The target is the tRNA threonylcarbamoyladenosine biosynthesis protein TsaE, from Bacillota.

Target sequence: MEIWLKDAGATRKLGEELAGILNPGDILILNGELGAGKTTLTQGLAQGLGVTTPVTSPTFTLIQEYRGRYPLYHIDLYRLEDPEAMLDLGLEEYFGGEGITVVEWGGRLDPYLPPAFLEIKLEYAPEGRRAIIKARGPAYERVLEELKKIVGPGG

Starting minibinder: RKEEIREFLRRAREKYREEIEKLKTAEEKMEFFFKYVFPDFRKEFPDYPVPPISAELYPGASELAKDPEETRRYLNNWKLFIRFLRVLRE

Structure prediction before any mutation:
Amino acid sequence: MEIWLKDAGATRKLGEELAGILNPGDILILNGELGAGKTTLTQGLAQGLGVTTPVTSPTFTLIQEYRGRYPLYHIDLYRLEDPEAMLDLGLEEYFGGEGITVVEWGGRLDPYLPPAFLEIKLEYAPEGRRAIIKARGPAYERVLEELKKIVGPGG
Amino acid sequence: RKEEIREFLRRAREKYREEIEKLKTAEEKMEFFFKYVFPDFRKEFPDYPVPPISAELYPGASELAKDPEETRRYLNNWKLFIRFLRVLRE
């Protein structure tokens, strides 16, 4: 499904809406160019989960944990030079547990991507941004159906 | 239990050392793991929450799971494979 995001507020609101839909153990892979809104969406998700501390991209530290209704594991792979490095970091321990996992630059895990996840690609548009949202694995089709109820068909 | 699994993976590494040295891609390693190592894992850890799948089915196994609980079980297969890869790098 595709969603037009007129500004950063719309991007943040999408994150807030996902907080009401995603369940513990769900994995969100965020892709898109620098400045496309990945961290803004993550901040919205954190806000929707009730996180009260500032949320910033852990570009240098790679992993940051926040506490809301569920744990939020925020991972940023911008600096990941090759996917073999994830094997040394134990990143798999942050997937499928009691919290929600968000991976910025998550496509950098290829060929070691998890078997199922929600994928969001943020692209620049003439005005604002475009979010392309895909269910990878049938378990995440539920998230698309819930999002359609909120934003309406096509929208 | 993590230490028991890690020791199992180390024994598997030694058992198949020559075969593993011939594997080049992630896909080859994944196919080998689920075809030869995973069946032995299931025998030694019968209560571990993973679905009984073969290597031929693993890349598409998530397509069969429509609910969150089944998806989480397939994620455990992925985690086990990633841990095997880490053991290979020791």
């Amino acid at each position: 499904m595709e969603i037009w995001l007129k500004d950063a507020g719309a991007t943040r609101k999408l994150g807030e809406e996902l907080a009401g839909i995603l369940n513990p153990g769900d994995i969100l892979i965020l892709n898109g160019e620098l400045g496309a809104g990945k961290t803004t969406l993550t901040q919205g998700l954190a806000q929707g989960l009730g996180v009260t501390t500032p949320v910033t991209s852990p570009t240098f530290t790679l992993i940051q944990e926040y506490r809301g209704r569920y744990p939020l594991y925020h991972i940023d792979l911008y600096r990941l030079e090759d996917p073999e490095a994830m094997l040394d970091l134990g990143l798999e321990e942050y997937f499928g547990g009691e919290g929600i996992t968000v991976v910025e630059w998550g496509g950098r895990l290829d060929p070691y991507l998890p078997p199922a996840f929600l994928e969001i690609k943020l692209e620049y548009a003439p005005e604002g941004r475009r979010a392309i949202i895909k269910a990878r694995g049938p378990a995440y089709e539920r998230v698309l159906e819930e999002l359609k109820k909120i934003v309406g068909p096509g929208g | 239990r993590k230490e028991e699994i890690r020791e199992f993976l180390r024994r598997a590494r030694e058992k198949y050392r020559e075969e593993i040295e011939k594997l080049k891609t992630a896909e080859e390693k994944m196919e080998f793991f689920f075809k030869y190592v995973f069946p032995d894992f299931r025998k030694e850890f019968p209560d571990y929450p993973v679905p009984p799948i073969s290597a031929e089915l693993y890349p598409g196994a998530s397509e069969l799971a429509k609910d969150p609980e089944e998806t989480r079980r397939y994620l455990n297969n992925w985690k086990l494979f990633i841990r095997f890869l880490r053991v290979l790098r020791e």

Every structure and binding outcome here is computed, and none is measured.

The first variant makes the binder changes P68->W and R83->Y and is neither a better nor a poorer predicted binder. At the start of the binder's third helix, W68 trades a faint contact with target A139 for one with G25. Y83 replaces a salt bridge to target E93 with a hydrogen bond and rests against E92, which may compensate for the lost charge. The starting design remains the incumbent.

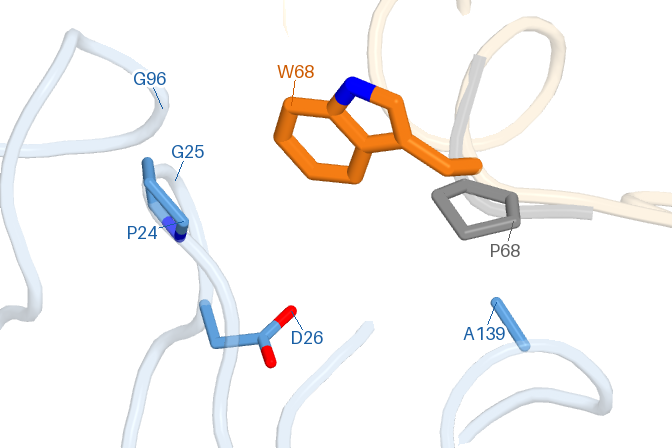
P68->W near target G25 and A139, with the old side chain gray, the new one orange and target residues blue. The close-ups each come from a single predicted structure, whose polar contacts are dashed; the text goes by what most predictions agree on, which may be fewer bonds.

Combining E63->Y, K66->F and W78->I gives a far poorer predicted binder, which the model cannot place reliably on the target. The binder's loop residues E63 and K66 only graze the target. W78, in the third helix, lies against target M86, E92, F95 and L113 through P115, and hydrogen bonds to the backbone of Y112 and L113. Isoleucine has neither the broad ring nor its NH, making W78->I the likeliest cause, though it is not tested alone.

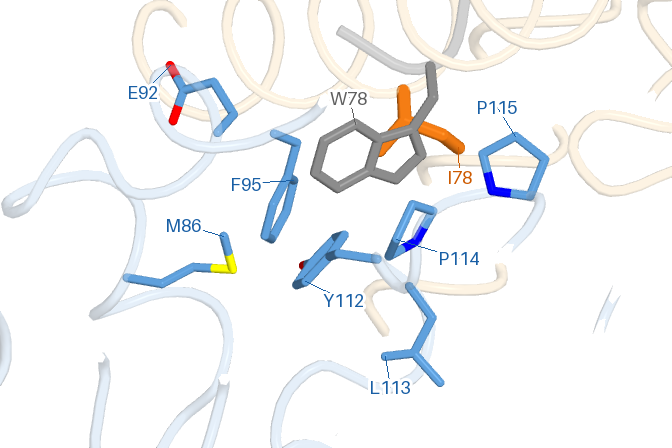
W78->I among target M86, E92, F95 and Y112 through P115.

With Y74->M and L75->F, both in the third helix, predicted binding is poorer. M74 sits more firmly against target P115. F75 keeps target I27 and G96 and reaches P114 through A116, but gives up F95, while binder K2, T71 and W78 also lose contacts. The ring may fit less well where leucine sat, despite its wider reach.

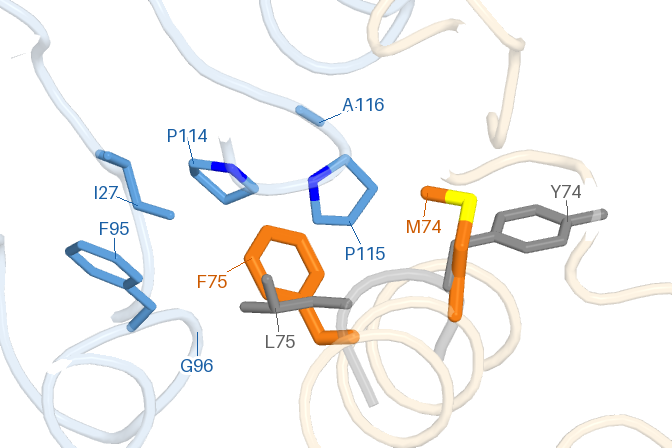
L75->F and Y74->M beside target I27, F95, G96 and P114 through A116.

The pair K66->S and D67->T yields a better predicted binder. Both loop positions merely brush target A139, before and after, and binder T71 and L75 lose their contacts with target A139 and G96, respectively. The contacts do not explain the gain, although small polar residues may suit the entry into the third helix. This variant becomes the incumbent, carrying both changes forward.

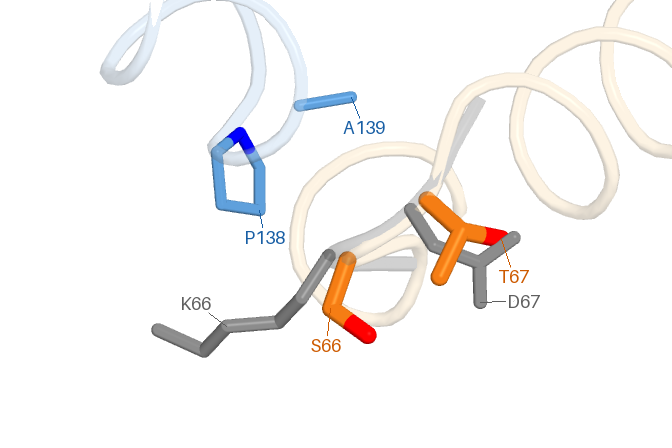
K66->S and D67->T near target P138 and A139.

A26->P with P59->K leaves predicted binding about level. In the binder's second helix, proline meets target P111 and Y112 just as alanine does, so another compact nonpolar residue seems acceptable. Loop position 59 makes no lasting contact either way. Binder S62 loses its hydrogen bond to the target P115 backbone at no evident cost. Neither change is kept.

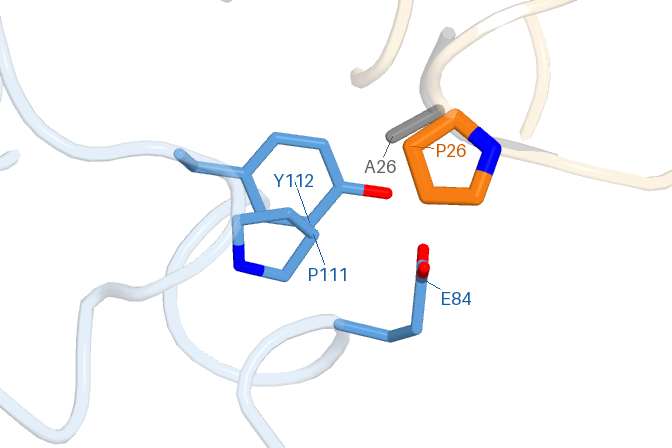
A26->P beside target E84, P111 and Y112.

A variant carrying A26->M and I82->S is a far poorer predicted binder. Binder I82, in the third helix, covers target L87, E92 and Y112, whereas serine reaches only E92. M26 keeps target Y112 but loses P111. Uncovering the hydrophobic surface of target L87 and Y112 is a plausible cause, though either change could contribute.

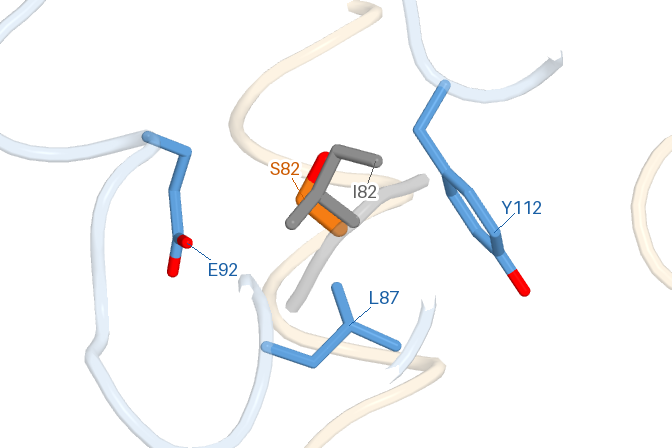
I82->S facing target L87, E92 and Y112.

Three changes along the third helix, R72->F, R83->Q and R86->I, make for a poorer predicted binder. F72 cannot form the arginine's hydrogen bonds to the backbone of target G96 and G97. Q83 loses the salt bridges to target E92 and E93. I86 still touches target L87 but loses both the hydrogen bond to its backbone and a salt bridge to E92. Removing so much positive charge opposite an acidic helix probably hurts.

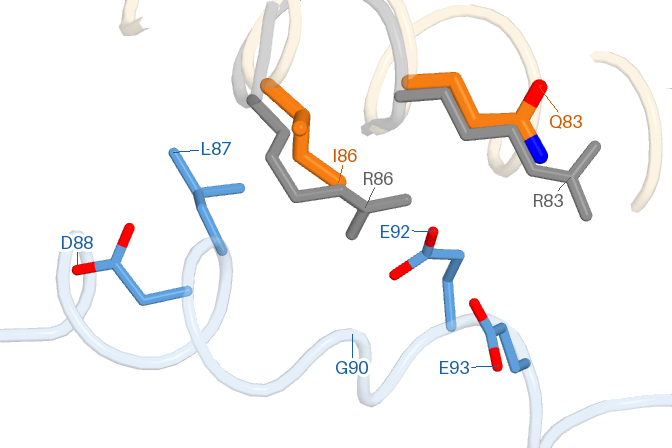
R86->I and R83->Q opposite target L87, D88, E92 and E93.

When E63->A accompanies L75->K, the result is a far poorer predicted binder. Binder position 63 stays at the fringe, near target P138. K75 abandons the leucine's contacts with target I27 and F95, instead lying against G96 and hydrogen bonding to the G25 backbone. That bond seems a poor exchange for hydrophobic packing. Both this lysine and the earlier phenylalanine lose target F95.

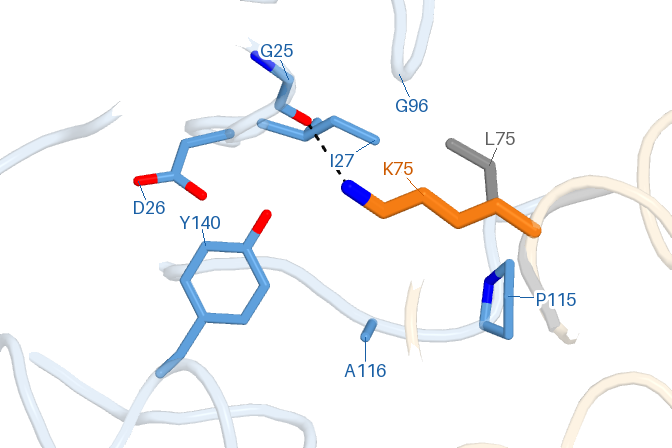
L75->K near target G25, I27 and G96.

S62->V together with R83->N also gives a poorer predicted binder. In the binder's loop, valine stays against target P115 but loses A116 and the hydrogen bond to the P115 backbone. N83 hardly reaches target E92 and forms no salt bridge. Since the loop's hydrogen bond has disappeared before without harm, position 83 is the stronger suspect: both short amides tried there lose their hold on the glutamates, which tyrosine does not.

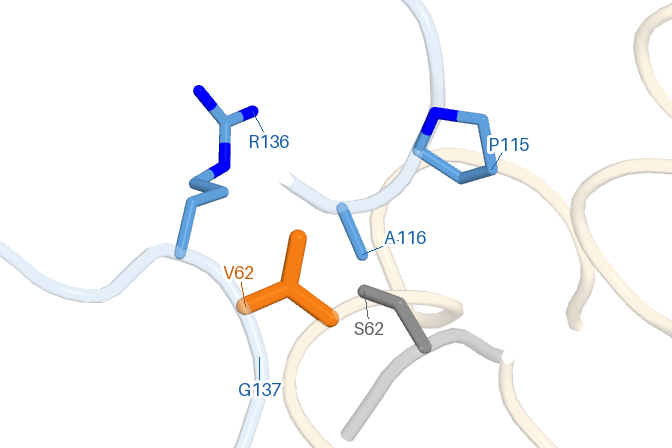
S62->V beside target P115, A116, R136 and G137.

Introducing lysines through E63->K, S66->K and R72->K makes little difference to predicted binding. Binder K63 and K66 only skim target P138, and K72 gives up the hydrogen bonds to the target G96 and G97 backbone. Those bonds appear dispensable, and serine at binder position 66 does not look essential either. The incumbent stands.

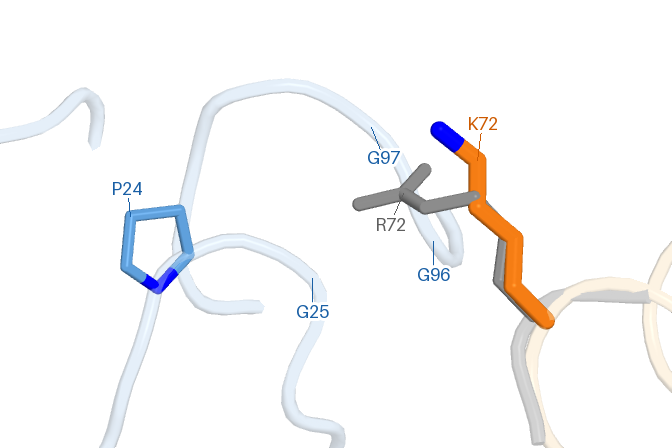
R72->K near target P24, G25, G96 and G97.

The changes Y58->E and K79->G produce a poorer predicted binder. In the loop, E58 loses the tyrosine's light touch on target P115. In the third helix, K79 lies along target E92 and F95 and hydrogen bonds to the F95 backbone, while glycine scarcely meets E92. Nearby binder residues I82, R83 and R86 lose contacts too, perhaps because glycine loosens the helix as well as removing a side chain.

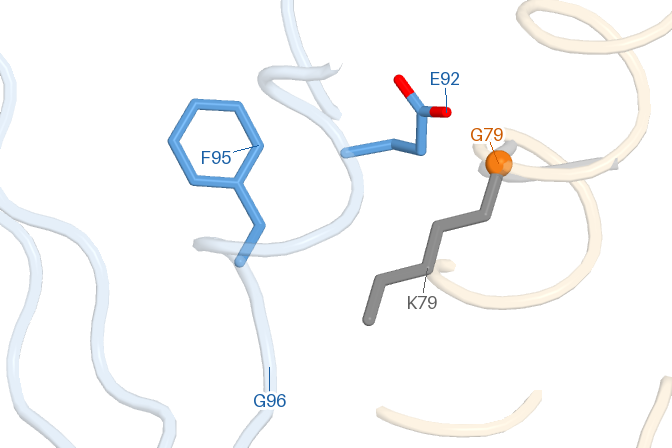
K79->G opposite target E92, F95 and G96.

With A26->Q, S66->D and P68->A, the design is a poorer predicted binder. Q26 retains target P111 and Y112 and even adds a hydrogen bond to Y112. D66 makes only a glancing contact with target P138, and A68 drifts clear of A139. These small shifts do not account for the decline, though both longer side chains tried at binder position 26 occur in poorer variants.

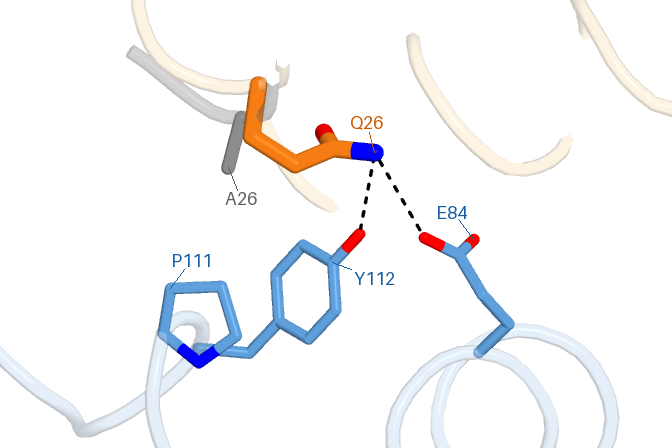
A26->Q beside target E84, P111 and Y112.

Together, K2->R, K29->R and F81->L give a better predicted binder. None of the new side chains, one in each helix, holds a consistent contact with the target. Position 2 actually loses its salt bridge to target E93, and position 81 its contact with Y112. Meanwhile, binder M30 settles against target Y112 and binder Y74 against P115. A subtle repacking may be responsible, but no single change can be credited. All three pass into the new incumbent.

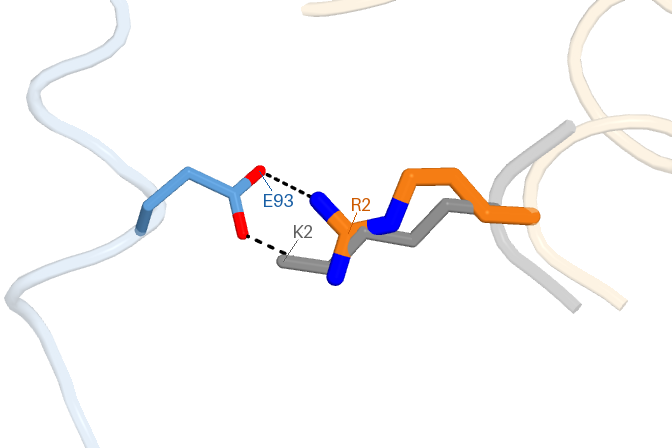
K2->R near target E93.

Pairing Y74->D with R89->K results in a poorer predicted binder. D74 still meets target P115, but offers a small charged group where an aromatic ring lay against the proline. At the end of the third helix, K89 keeps the contact with target L87 and the salt bridge to D88, and swaps packing against E84 for a hydrogen bond to its backbone. With so much preserved there, the lost tyrosine may matter more, as in the variant with methionine at 74.

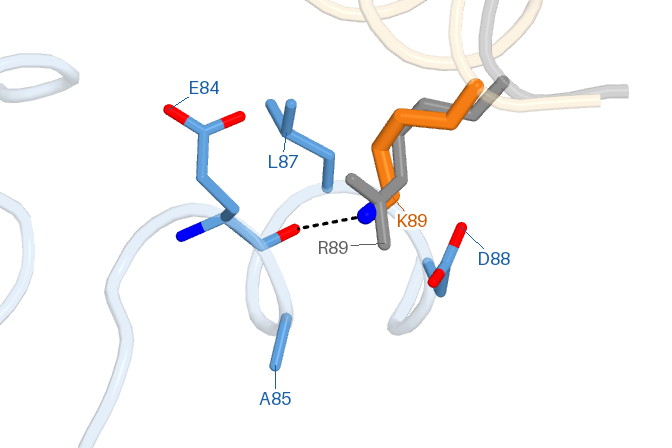
R89->K beside target E84, A85, L87 and D88.

The loop changes Y58->W and G60->H deliver a better predicted binder. W58 rests against target P115, which the incumbent's tyrosine does not reliably reach, while H60 stays off the target. Binder A26 regains target P111, R89 lies closer along target D88, and S62 loses its backbone hydrogen bond to target P115. A larger ring against the proline is a reasonable explanation, though histidine could also help by shaping the loop. Both changes are kept.

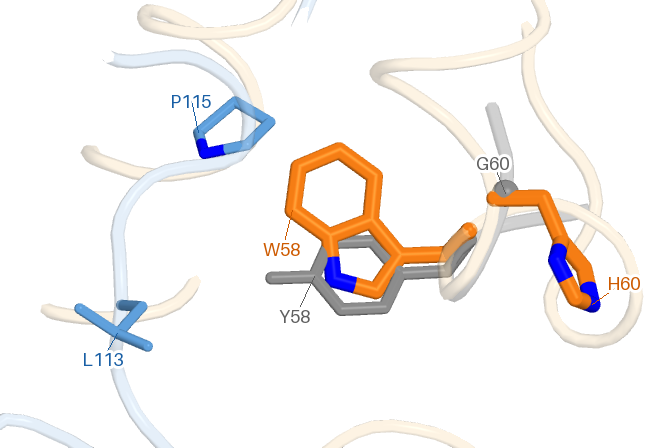
Y58->W and G60->H near target L113 and P115.

This last incumbent is the best design overall, carrying K2->R, K29->R, Y58->W, G60->H, K66->S, D67->T and F81->L. It is a far better predicted binder than the start, with a confidently modelled interface. In that final model, binder R2 does form the salt bridge to target E93, and binder S62 lies against target R136.

Final sequence: RREEIREFLRRAREKYREEIEKLKTAEERMEFFFKYVFPDFRKEFPDYPVPPISAELWPHASELASTPEETRRYLNNWKLLIRFLRVLRE

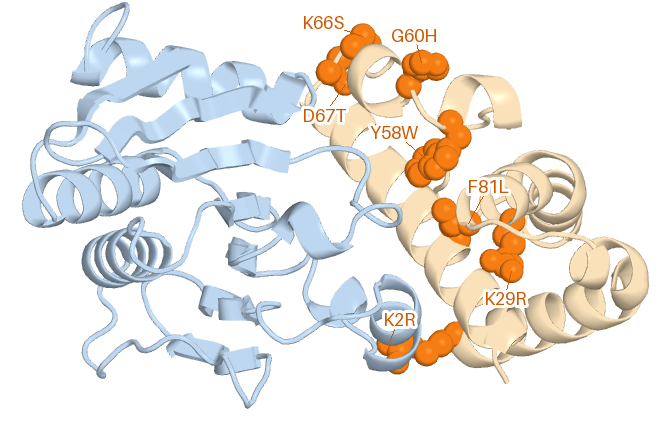
The final complex, with the target pale blue, the binder pale orange and side chains that differ from the start as orange spheres.

The predictions favor a binder whose third helix presents a hydrophobic face to this target. They support tryptophan at binder position 78, against target F95 and L113 through P115, with hydrogen bonding to the adjoining backbone. They also favor leucine at 75, against target I27 and F95, and aliphatic residues at 82 and 85, over target L87 and Y112. Alongside these, long basic side chains suit the target's acidic helix: binder K79 along E92 and F95, R83 toward E92 and E93, R86 toward E92 and the L87 backbone, and R89 toward D88. Tyrosine appears tolerable at 83.

At the edges, the predictions favor aromatic rings at binder positions 58 and 74 against target P115, and a compact residue at 26 against target P111 and Y112. The gains come from changes around an intact core, and because changes always arrive in groups, each individual preference is an inference. The predictions argue against shrinking binder residues 78, 79 or 82, putting lysine or phenylalanine at 75, placing acids at 58 or 74, or replacing the arginines at 83 and 86 with short neutral side chains.